# Antibody Fv variants against a PNPLA domain-containing protein

The target was a PNPLA domain-containing protein from Gammaproteobacteria.

Target sequence: MESNILEGVVIGASGGSIAGITVYLIQYLHQKARDFLEMRRINEWLKENSTGGKWRSTRAIASWTNLPEDRVQYLCSKDKEIKLSTGENEGLWGHRESVYLTDC

Starting Fv, numbered sequentially along each chain: VH: QVQLVQSGAEVKKPGASVKVSCKASGYTFDESAIHWVRQAPGQGLEWMGYILPYYGRTKYAQNFQDRVTMTRDTSISTAYMELSRLRSDDTAVYYCARGGDDINLAQFFAYWGQGTTVTVSS VL: DIVMSQSPSSLSASVGDRVTITCKSSQSLYDDDTDKNYLAWYQQKPGKSPKLLIYWASKRASGVPDRFSGSGSGTDFTLTISSLQPEDFATYYCQQVYSPITFGQGTKLEIK

Predicted structure:
Amino acid sequence: MESNILEGVVIGASGGSIAGITVYLIQYLHQKARDFLEMRRINEWLKENSTGGKWRSTRAIASWTNLPEDRVQYLCSKDKEIKLSTGENEGLWGHRESVYLTDC
Amino acid sequence: QVQLVQSGAEVKKPGASVKVSCKASGYTFDESAIHWVRQAPGQGLEWMGYILPYYGRTKYAQNFQDRVTMTRDTSISTAYMELSRLRSDDTAVYYCARGGDDINLAQFFAYWGQGTTVTVSS
Amino acid sequence: DIVMSQSPSSLSASVGDRVTITCKSSQSLYDDDTDKNYLAWYQQKPGKSPKLLIYWASKRASGVPDRFSGSGSGTDFTLTISSLQPEDFATYYCQQVYSPITFGQGTKLEIK
């Protein structure tokens, strides 16, 4: 009786460590997939909606893409095709192709 | 200093094509869109489209969508505008233009080529 | 496309006169996010390329004399020349850059 319980605890602890690593990897990959899909949604919206040099606010992006503003700000900062304006349009976002941006 | 120098005058027959060049100097060619604008004799300005030289991506005015092709050769800092199936009402001066030096001024044409006269006649 | 209507089509004036040219758009050129009006003014002399005068409806381009001023918002815009000089006789165009780009038909300013 107790040796079976002890074996169950040892097996459970080893299984718990493998399950913990597995859950972490699944959560990590799920987060990366979510980031990719939400970034793509923002990117496509900005490409069409920042045309003519119309830089977009974080609030406008969040409203149209149905994402929280802090999420939008994070994802925009990670997308190499999305630029944050300084100066005249301080703090607004634009798609490089839609705001006539070069790489520099 | 920024300069846009265009190819010389062209005379074409209806149905032909014309390709106008615009050689840029005094800046990094890849950094700014090149716009094309035409002006018929005694008429106003008409925007035709632009090219983003870095990506080679284009946007055309609706009136020209099916007849215009804009390209570039980054190795010689030159943009091209080709207009096909020419008609007599395509007779105009064709300009290339670039936005201002600030990214936020990219749509305001601070720099213009000298213009290329294209005459379409039978 | 956004239609840009200029008024008058032409006018005659003397050196020293104050001149006003208007431009109306078929829809608003104001953008809430940027807080800007997407309108420019150009000057063109015969046989020459256009020259940028005003951007963002009211900002003078580099090297433009301060007798040139722009005003207006939304659909109604005005270019004012406070005291005409001999070199100001030209054709003037407004331009919207809101979506995508169109020009007004022009206003020819002639010497009286």
């Amino acid at each position: 009786m107790e040796s079976n319980i002890l074996e169950g605890v040892v097996i459970g602890a080893s299984g718990g460590s493998i399950a913990g690593i597995t859950v972490y990897l699944i959560q990590y990959l799920h987060q990366k997939a979510r980031d990719f899909l939400e970034m793509r949604r923002i990117n496509e919206w900005l490409k069409e909606n920042s045309t003519g040099g119309k830089w977009r606010s974080t609030r406008a992006i969040a409203s149209w893409t149905n994402l929280p503003e802090d999420r939008v700000q994070y994802l925009c900062s990670k997308d190499k095709e999305i630029k944050l304006s300084t100066g005249e349009n301080e703090g607004l976002w634009g798609h490089r192709e839609s705001v006539y941006l070069t790489d520099c | 200093q920024v300069q846009l120098v265009q190819s010389g005058a062209e005379v074409k027959k209806p149905g032909a094509s014309v390709k106008v060049s615009c050689k840029a100097s005094g800046y990094t060619f890849d950094e700014s869109a090149i716009h094309w604008v035409r002006q018929a004799p005694g008429q106003g300005l008409e925007w035709m489209g632009y090219i983003l030289p870095y990506y080679g991506r284009t946007k055309y005015a609706q009136n020209f969508q099916d007849r215009v092709t804009m390209t570039r050769d980054t190795s010689i800092s030159t943009a091209y505008m080709e207009l096909s199936r020419l008609r007599s009402d395509d007779t105009a001066v064709y300009y290339c233009a670039r936005g201002g030096d600030d990214i936020n001024l990219a749509q305001f044409f601070a720099y213009w080529g000298q213009g290329t006269t294209v005459t379409v006649s039978s | 496309d956004i239609v840009m209507s200029q008024s008058p089509s032409s006018l005659s004036a003397s050196v020293g006169d104050r001149v006003t040219i208007t431009c109306k758009s078929s829809q608003s050129l104001y953008d809430d996010d940027t807080d800007k009006n997407y309108l420019a003014w150009y000057q063109q002399k015969p046989g020459k390329s256009p020259k940028l005068l005003i951007y963002w409806a009211s900002k003078r381009a580099s090297g433009v004399p301060d007798r040139f001023s722009g005003s207006g918002s939304g659909t109604d815009f005005t270019l004012t020349i406070s005291s005409l000089q001999p070199e100001d006789f030209a054709t003037y165009y407004c331009q919207q850059v809101y979506s995508p780009i169109t020009f007004g038909q022009g206003t020819k300013l002639e010497i009286k």

All structures and binding changes here came from computational predictions for each variant, and none was measured.

## Trial 1: VH 31 and VL 33

Mutating VH Glu31 to Tyr and VL Asp33 to Ile left predicted binding about the same. The glutamate had only grazed the target, whereas the tyrosine packed against target Asp103 and Cys104 and formed a backbone hydrogen bond with Thr102. The isoleucine still touched target Arg56 but gave up the aspartate's salt bridge to it and hydrogen bonds to Ser57. VH Asn104 also lost its hydrogen bond to target Trp55. Gains and losses may have cancelled, and the starting Fv remained the working design.

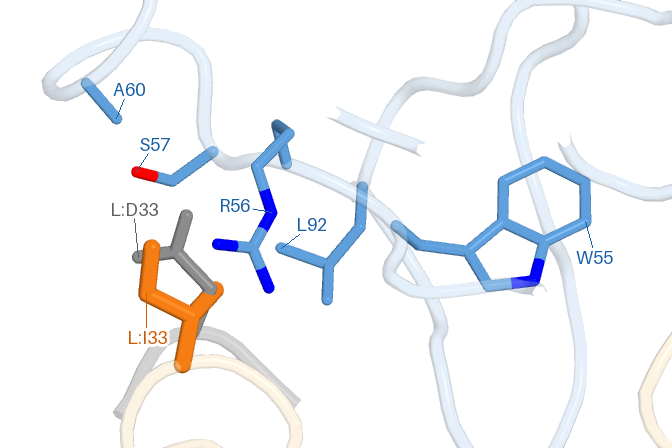
VL Asp33 to Ile near target Arg56 and Ser57, with the old side chain gray, the new one orange and target residues blue. Here and below, any dashes link polar atoms that lie close in one sampled model; a bond that most other predictions lack is treated as absent in the text.

## Trial 2: VL 34

VL Thr34 to Asp was predicted to impair binding and was dropped. The threonine had nestled among target Lys54, Trp55, Asn89 and Leu92. The variant could not be placed reliably, but a carboxylate may be costly beside the nonpolar tryptophan and leucine.

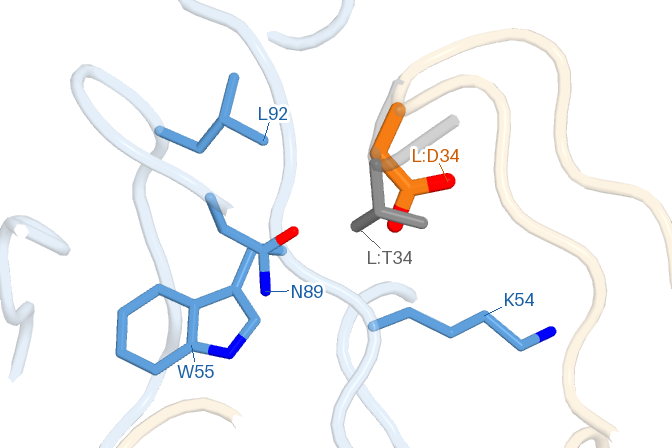
VL Thr34 to Asp among target Lys54, Trp55, Asn89 and Leu92.

## Trial 3: VH 57 and VH 103

VH Arg57 to Lys with VH Ile103 to Thr came out level in the prediction, and neither was kept. Lysine preserved the salt bridge to target Glu97, along with the nearby like charge of target Lys47. The smaller threonine held on to target Leu101 but lost the isoleucine's contact with Trp55, apparently at little cost.

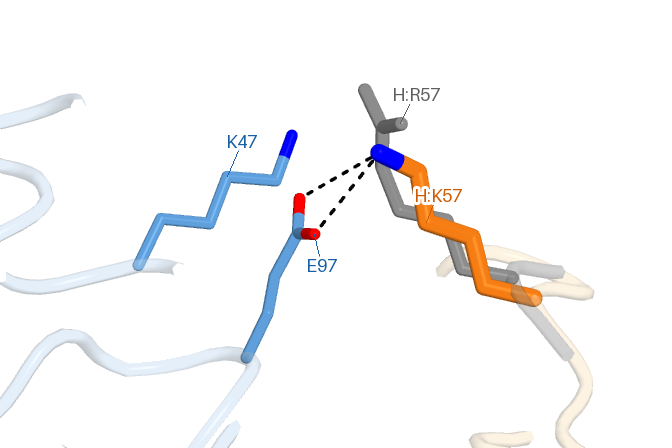
VH Arg57 to Lys beside target Lys47 and Glu97.

## Trial 4: VH 55

VH Tyr55 to Asp made no appreciable difference to predicted binding. This CDR-H2 tyrosine had packed against and hydrogen-bonded to target Arg96. The aspartate found no lasting partner, while VH Tyr50 gained contact with target Thr102. Either the Arg96 contact mattered little or the new packing compensated. The working design kept its tyrosine.

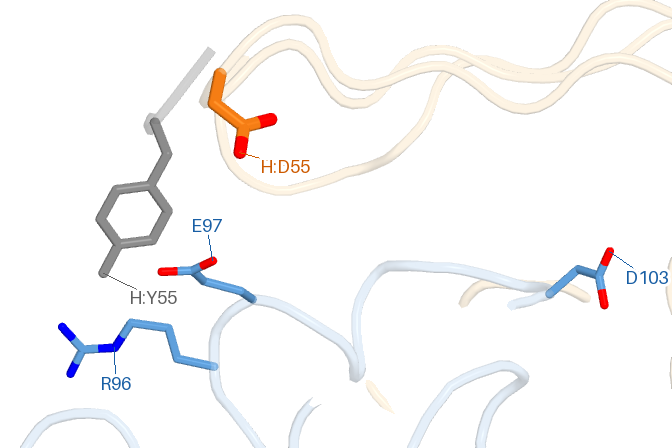
VH Tyr55 to Asp with target Arg96, Glu97 and Asp103.

## Trial 5: VL 34 and VL 97

The pairing of VL Thr34 to Gln and VL Val97 to Leu came out behind in the prediction and was set aside. The threonine had lain against target Trp55 and its neighbors, and the valine had just brushed target Gly52. Both replacements were larger, so crowding was possible, but no dependable pose showed whether either caused it.

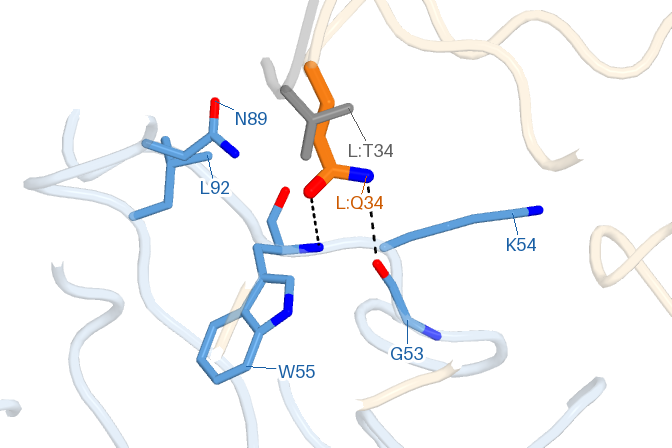
VL Thr34 to Gln near target Lys54, Trp55, Asn89 and Leu92.

## Trial 6: VH 31 and VL 34

With VH Glu31 to Gln and VL Thr34 to Leu, predicted binding held steady. The glutamine hydrogen-bonded to target Asp103 and, backbone to backbone, to Thr102, while the leucine kept only target Leu92 of the threonine's four partners. The pose shifted, rearranging several CDR-H3 contacts and costing VH Asn104 its bond to target Trp55. A larger residue could thus be accommodated at VL 34, at least in this combination. Neither mutation was carried forward.

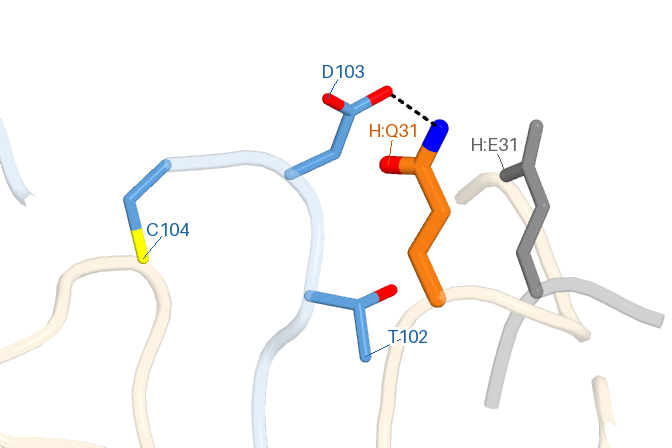
VH Glu31 to Gln alongside target Thr102, Asp103 and Cys104.

## Trial 7: VH 104 and VL 33

VH Asn104 to Thr plus VL Asp33 to Asn was predicted to impair binding severely, so the working design stood. In CDR-H3, Asn104 had hydrogen-bonded to target Trp55, Ser85, Asn89 and the Thr86 backbone, a network that threonine may be too short to span. The VL mutation removed the charge that had paired with target Arg56. The variant's placement was uncertain, and the two effects could not be separated.

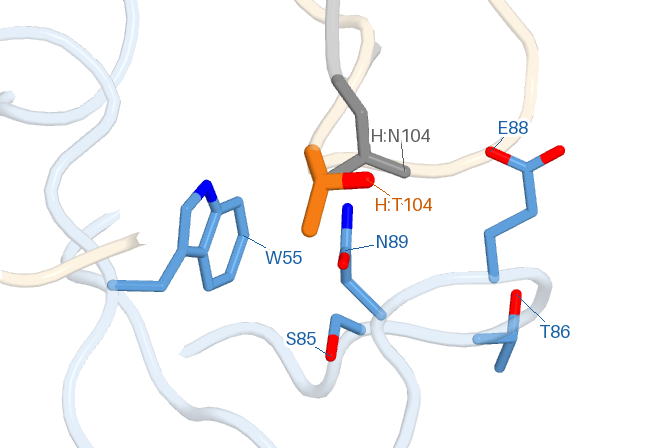
VH Asn104 to Thr amid target Trp55, Ser85, Thr86 and Asn89.

## Trial 8: VH 54 and VL 34

Combining VH Tyr54 to Arg with VL Thr34 to Val put the variant far behind in the prediction, and both were discarded. Arginine replaced a ring that had rested on target Asp103. Valine kept the threonine's shape beside target Trp55 and Asn89 but lacked its hydroxyl. No trustworthy pose emerged, and the old contacts alone did not explain so large a loss.

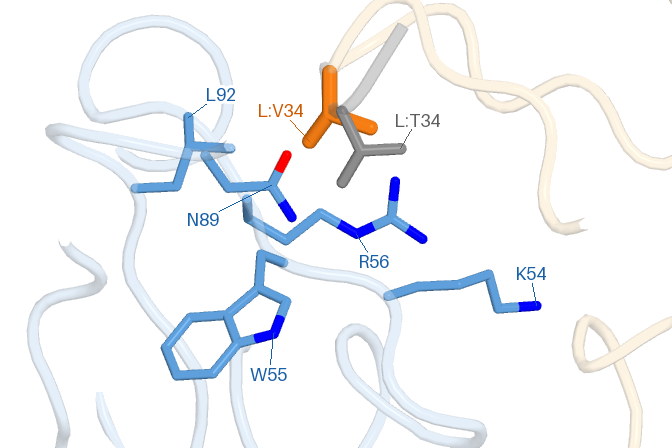
VL Thr34 to Val with target Lys54, Trp55, Asn89 and Leu92.

## Trial 9: VH 104 and VL 100

VH Asn104 to His together with VL Pro100 to Gly was predicted to improve binding. The histidine retained hydrogen bonds to target Trp55, Ser85 and Asn89, bonded to the backbone of Glu88 in place of Thr86, and added packing against Trp55. In CDR-L3, the proline had made no stable contact, whereas the glycine backbone hydrogen-bonded to target Asp103, perhaps helped by its flexibility and free amide NH.

Elsewhere, VH Tyr50 and Gln107 gained contacts with target Thr102, and VH Ile103 with target Val99, while VL Lys36 lost its bond to the target Glu88 backbone. Either mutation could have driven the gain, and both entered the working design.

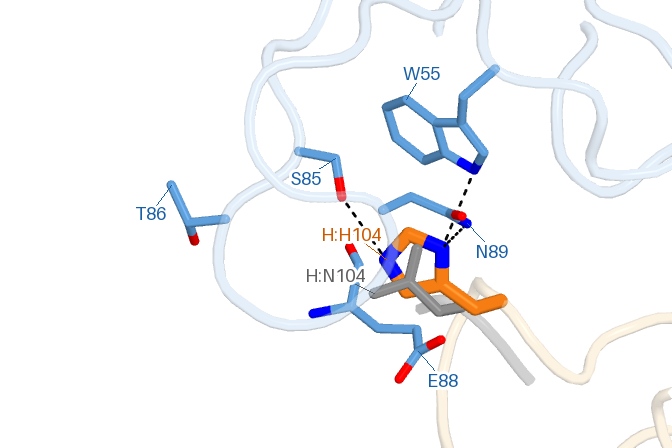
VH Asn104 to His amid target Trp55, Ser85, Glu88 and Asn89.

## Trial 10: VL 98

VL Tyr98 to Glu came out far behind the new working design in the prediction and was not adopted. The tyrosine had packed against target Lys54 and hydrogen-bonded to it through its own backbone. Although glutamate might seem a natural partner for lysine, the variant had no reliable pose. The ring's broad surface probably offered more than an opposite charge could.

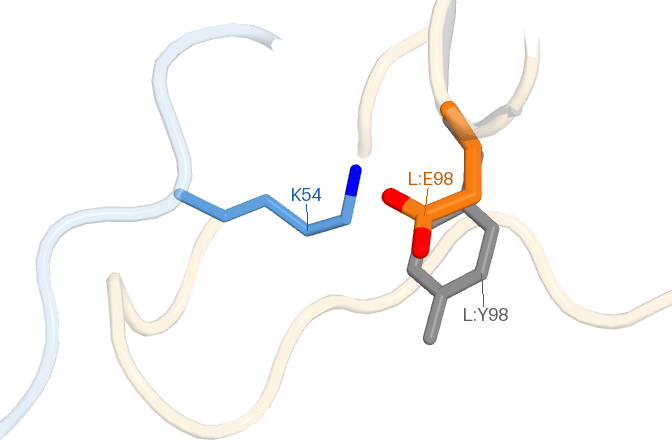
VL Tyr98 to Glu beside target Lys54, with the variant overlaid on the working design's pose.

## Trial 11: VL 98 and VL 99

Mutating VL Tyr98 to Asp and VL Ser99 to Tyr was predicted to impair binding, leaving the working design unchanged. An acid again replaced the ring at target Lys54, and a bulky residue replaced a serine that had only skimmed target Asp103. The new contacts were uncertain, but the result fitted a preference for tyrosine at VL 98.

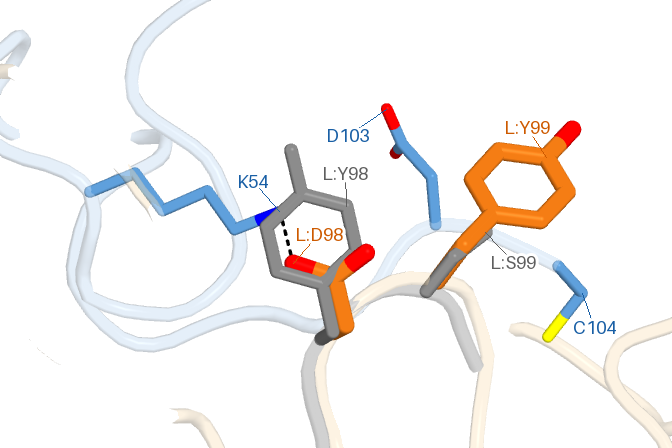
VL Tyr98 to Asp and VL Ser99 to Tyr near target Lys54, Asp103 and Cys104.

## Trial 12: VL 38 and VL 59

VL Tyr38 to Phe with VL Lys59 to Arg came out ahead in the prediction, and both joined the working design. Phenylalanine gave up the hydrogen bond to the target Gly53 backbone but kept the packing against Gly53 and Lys54. In CDR-L2, the lysine had lacked a steady partner, whereas the arginine formed a salt bridge with target Glu88. That bridge was a plausible source of the gain, though neither mutation was tried alone.

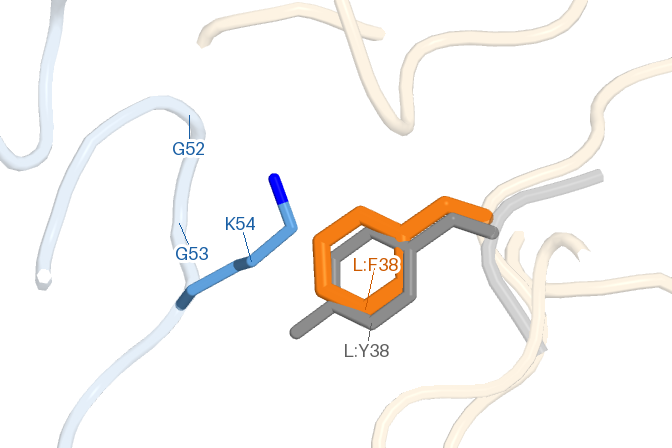
VL Tyr38 to Phe next to target Gly52, Gly53 and Lys54.

## Trial 13: VH 33

VH Ala33 to Pro was predicted to improve binding and was carried forward. This CDR-H1 alanine had touched target Tyr100 in the starting Fv but had no persistent contact in the working design. Proline packed against both Tyr100 and Leu101 of the target. Its ring likely supplied nonpolar surface beyond a methyl group's reach, and may also have stiffened the loop.

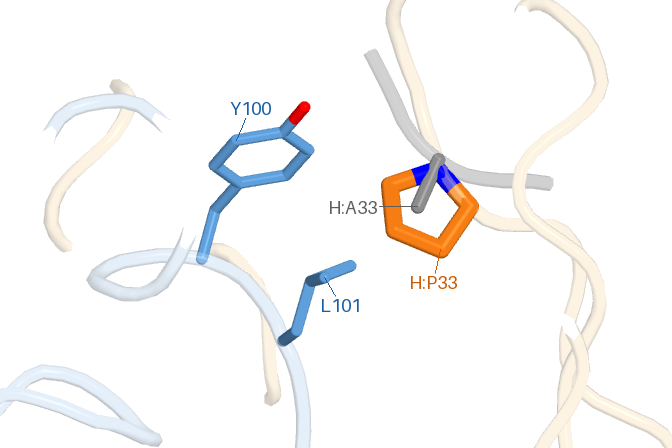
VH Ala33 to Pro beside target Tyr100 and Leu101.

## Trial 14: VH 59

With VH Lys59 to His, the variant fell behind in the prediction, so the lysine stayed. It had lain along target Asp103 and Cys104, whereas histidine reached only Cys104. VH Leu52 also lost contact with target Leu101. A long, positive side chain may better suit this acidic end of the target, although no salt bridge was seen.

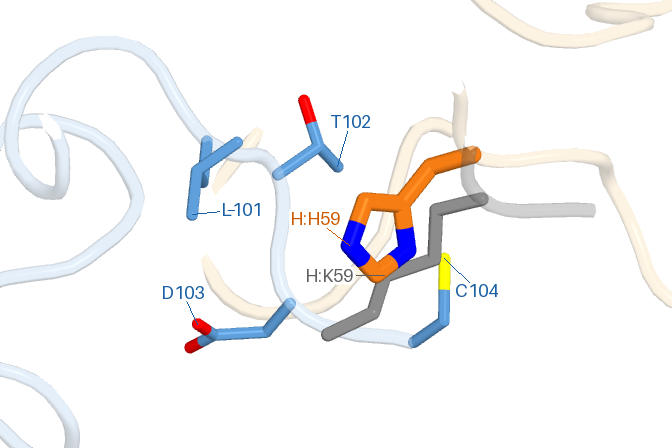
VH Lys59 to His along target Leu101, Thr102, Asp103 and Cys104.

## Trial 15: VH 52 and VL 59

VH Leu52 to Val plus VL Arg59 to Leu was predicted to impair binding sharply, and neither was retained. VH Leu52 had packed against target Tyr100 and Leu101, but the shorter valine scarcely reached Leu101. The VL mutation removed the salt bridge to target Glu88, and VL Lys36 lost a hydrogen bond to target Asn89. Two separate patches lost contacts at once, and either could have accounted for the decline.

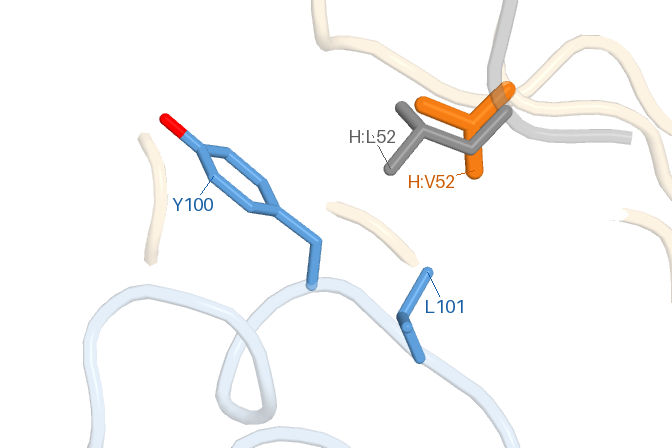
VH Leu52 to Val beside target Tyr100 and Leu101.

## The resulting design

The best design was the one from trial 13, which came out far ahead of the start in the prediction and had a confidently modelled interface. It carried Ala33 to Pro and Asn104 to His in VH, and Tyr38 to Phe, Lys59 to Arg and Pro100 to Gly in VL.

Final Fv: VH: QVQLVQSGAEVKKPGASVKVSCKASGYTFDESPIHWVRQAPGQGLEWMGYILPYYGRTKYAQNFQDRVTMTRDTSISTAYMELSRLRSDDTAVYYCARGGDDIHLAQFFAYWGQGTTVTVSS VL: DIVMSQSPSSLSASVGDRVTITCKSSQSLYDDDTDKNFLAWYQQKPGKSPKLLIYWASRRASGVPDRFSGSGSGTDFTLTISSLQPEDFATYYCQQVYSGITFGQGTKLEIK

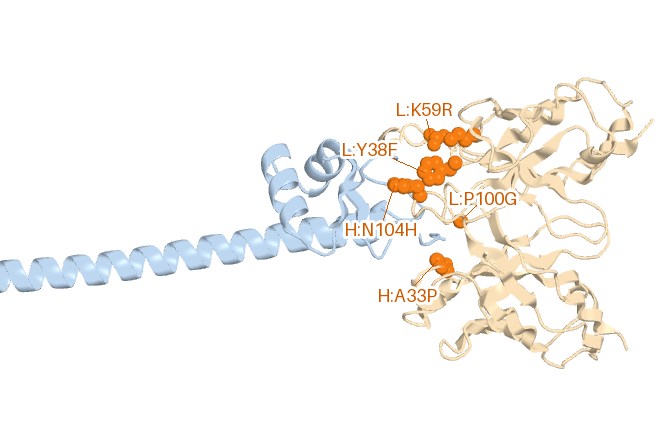
The whole final complex, with the target pale blue, the binder pale orange and side chains that differ from the start as orange spheres.

## What this target wants from a binder

The predictions favored nonpolar packing against target Tyr100 and Leu101, supplied by VH Pro33 and Leu52. Near target Asp103 they preferred lysine over histidine at VH 59, and the best design offered a glycine backbone at VL 100. Around target Trp55, Ser85, Glu88 and Asn89, the favored combination had a hydrogen-bonding ring, VH His104, with positive charges at VL 36 and 59. Target Lys54 was met by aromatic rings at VL 38 and 98, and target Arg56 by aspartates at VL 31 and 33. Of the retained mutations, only the VH proline was tested alone.

The predictions argued against acids at VL 34 and VL 98, and nothing tried at VL 34 bettered threonine. Paired mutations also suggested caution about shortening VH 52 or VH 104, or removing the charge at VL 59.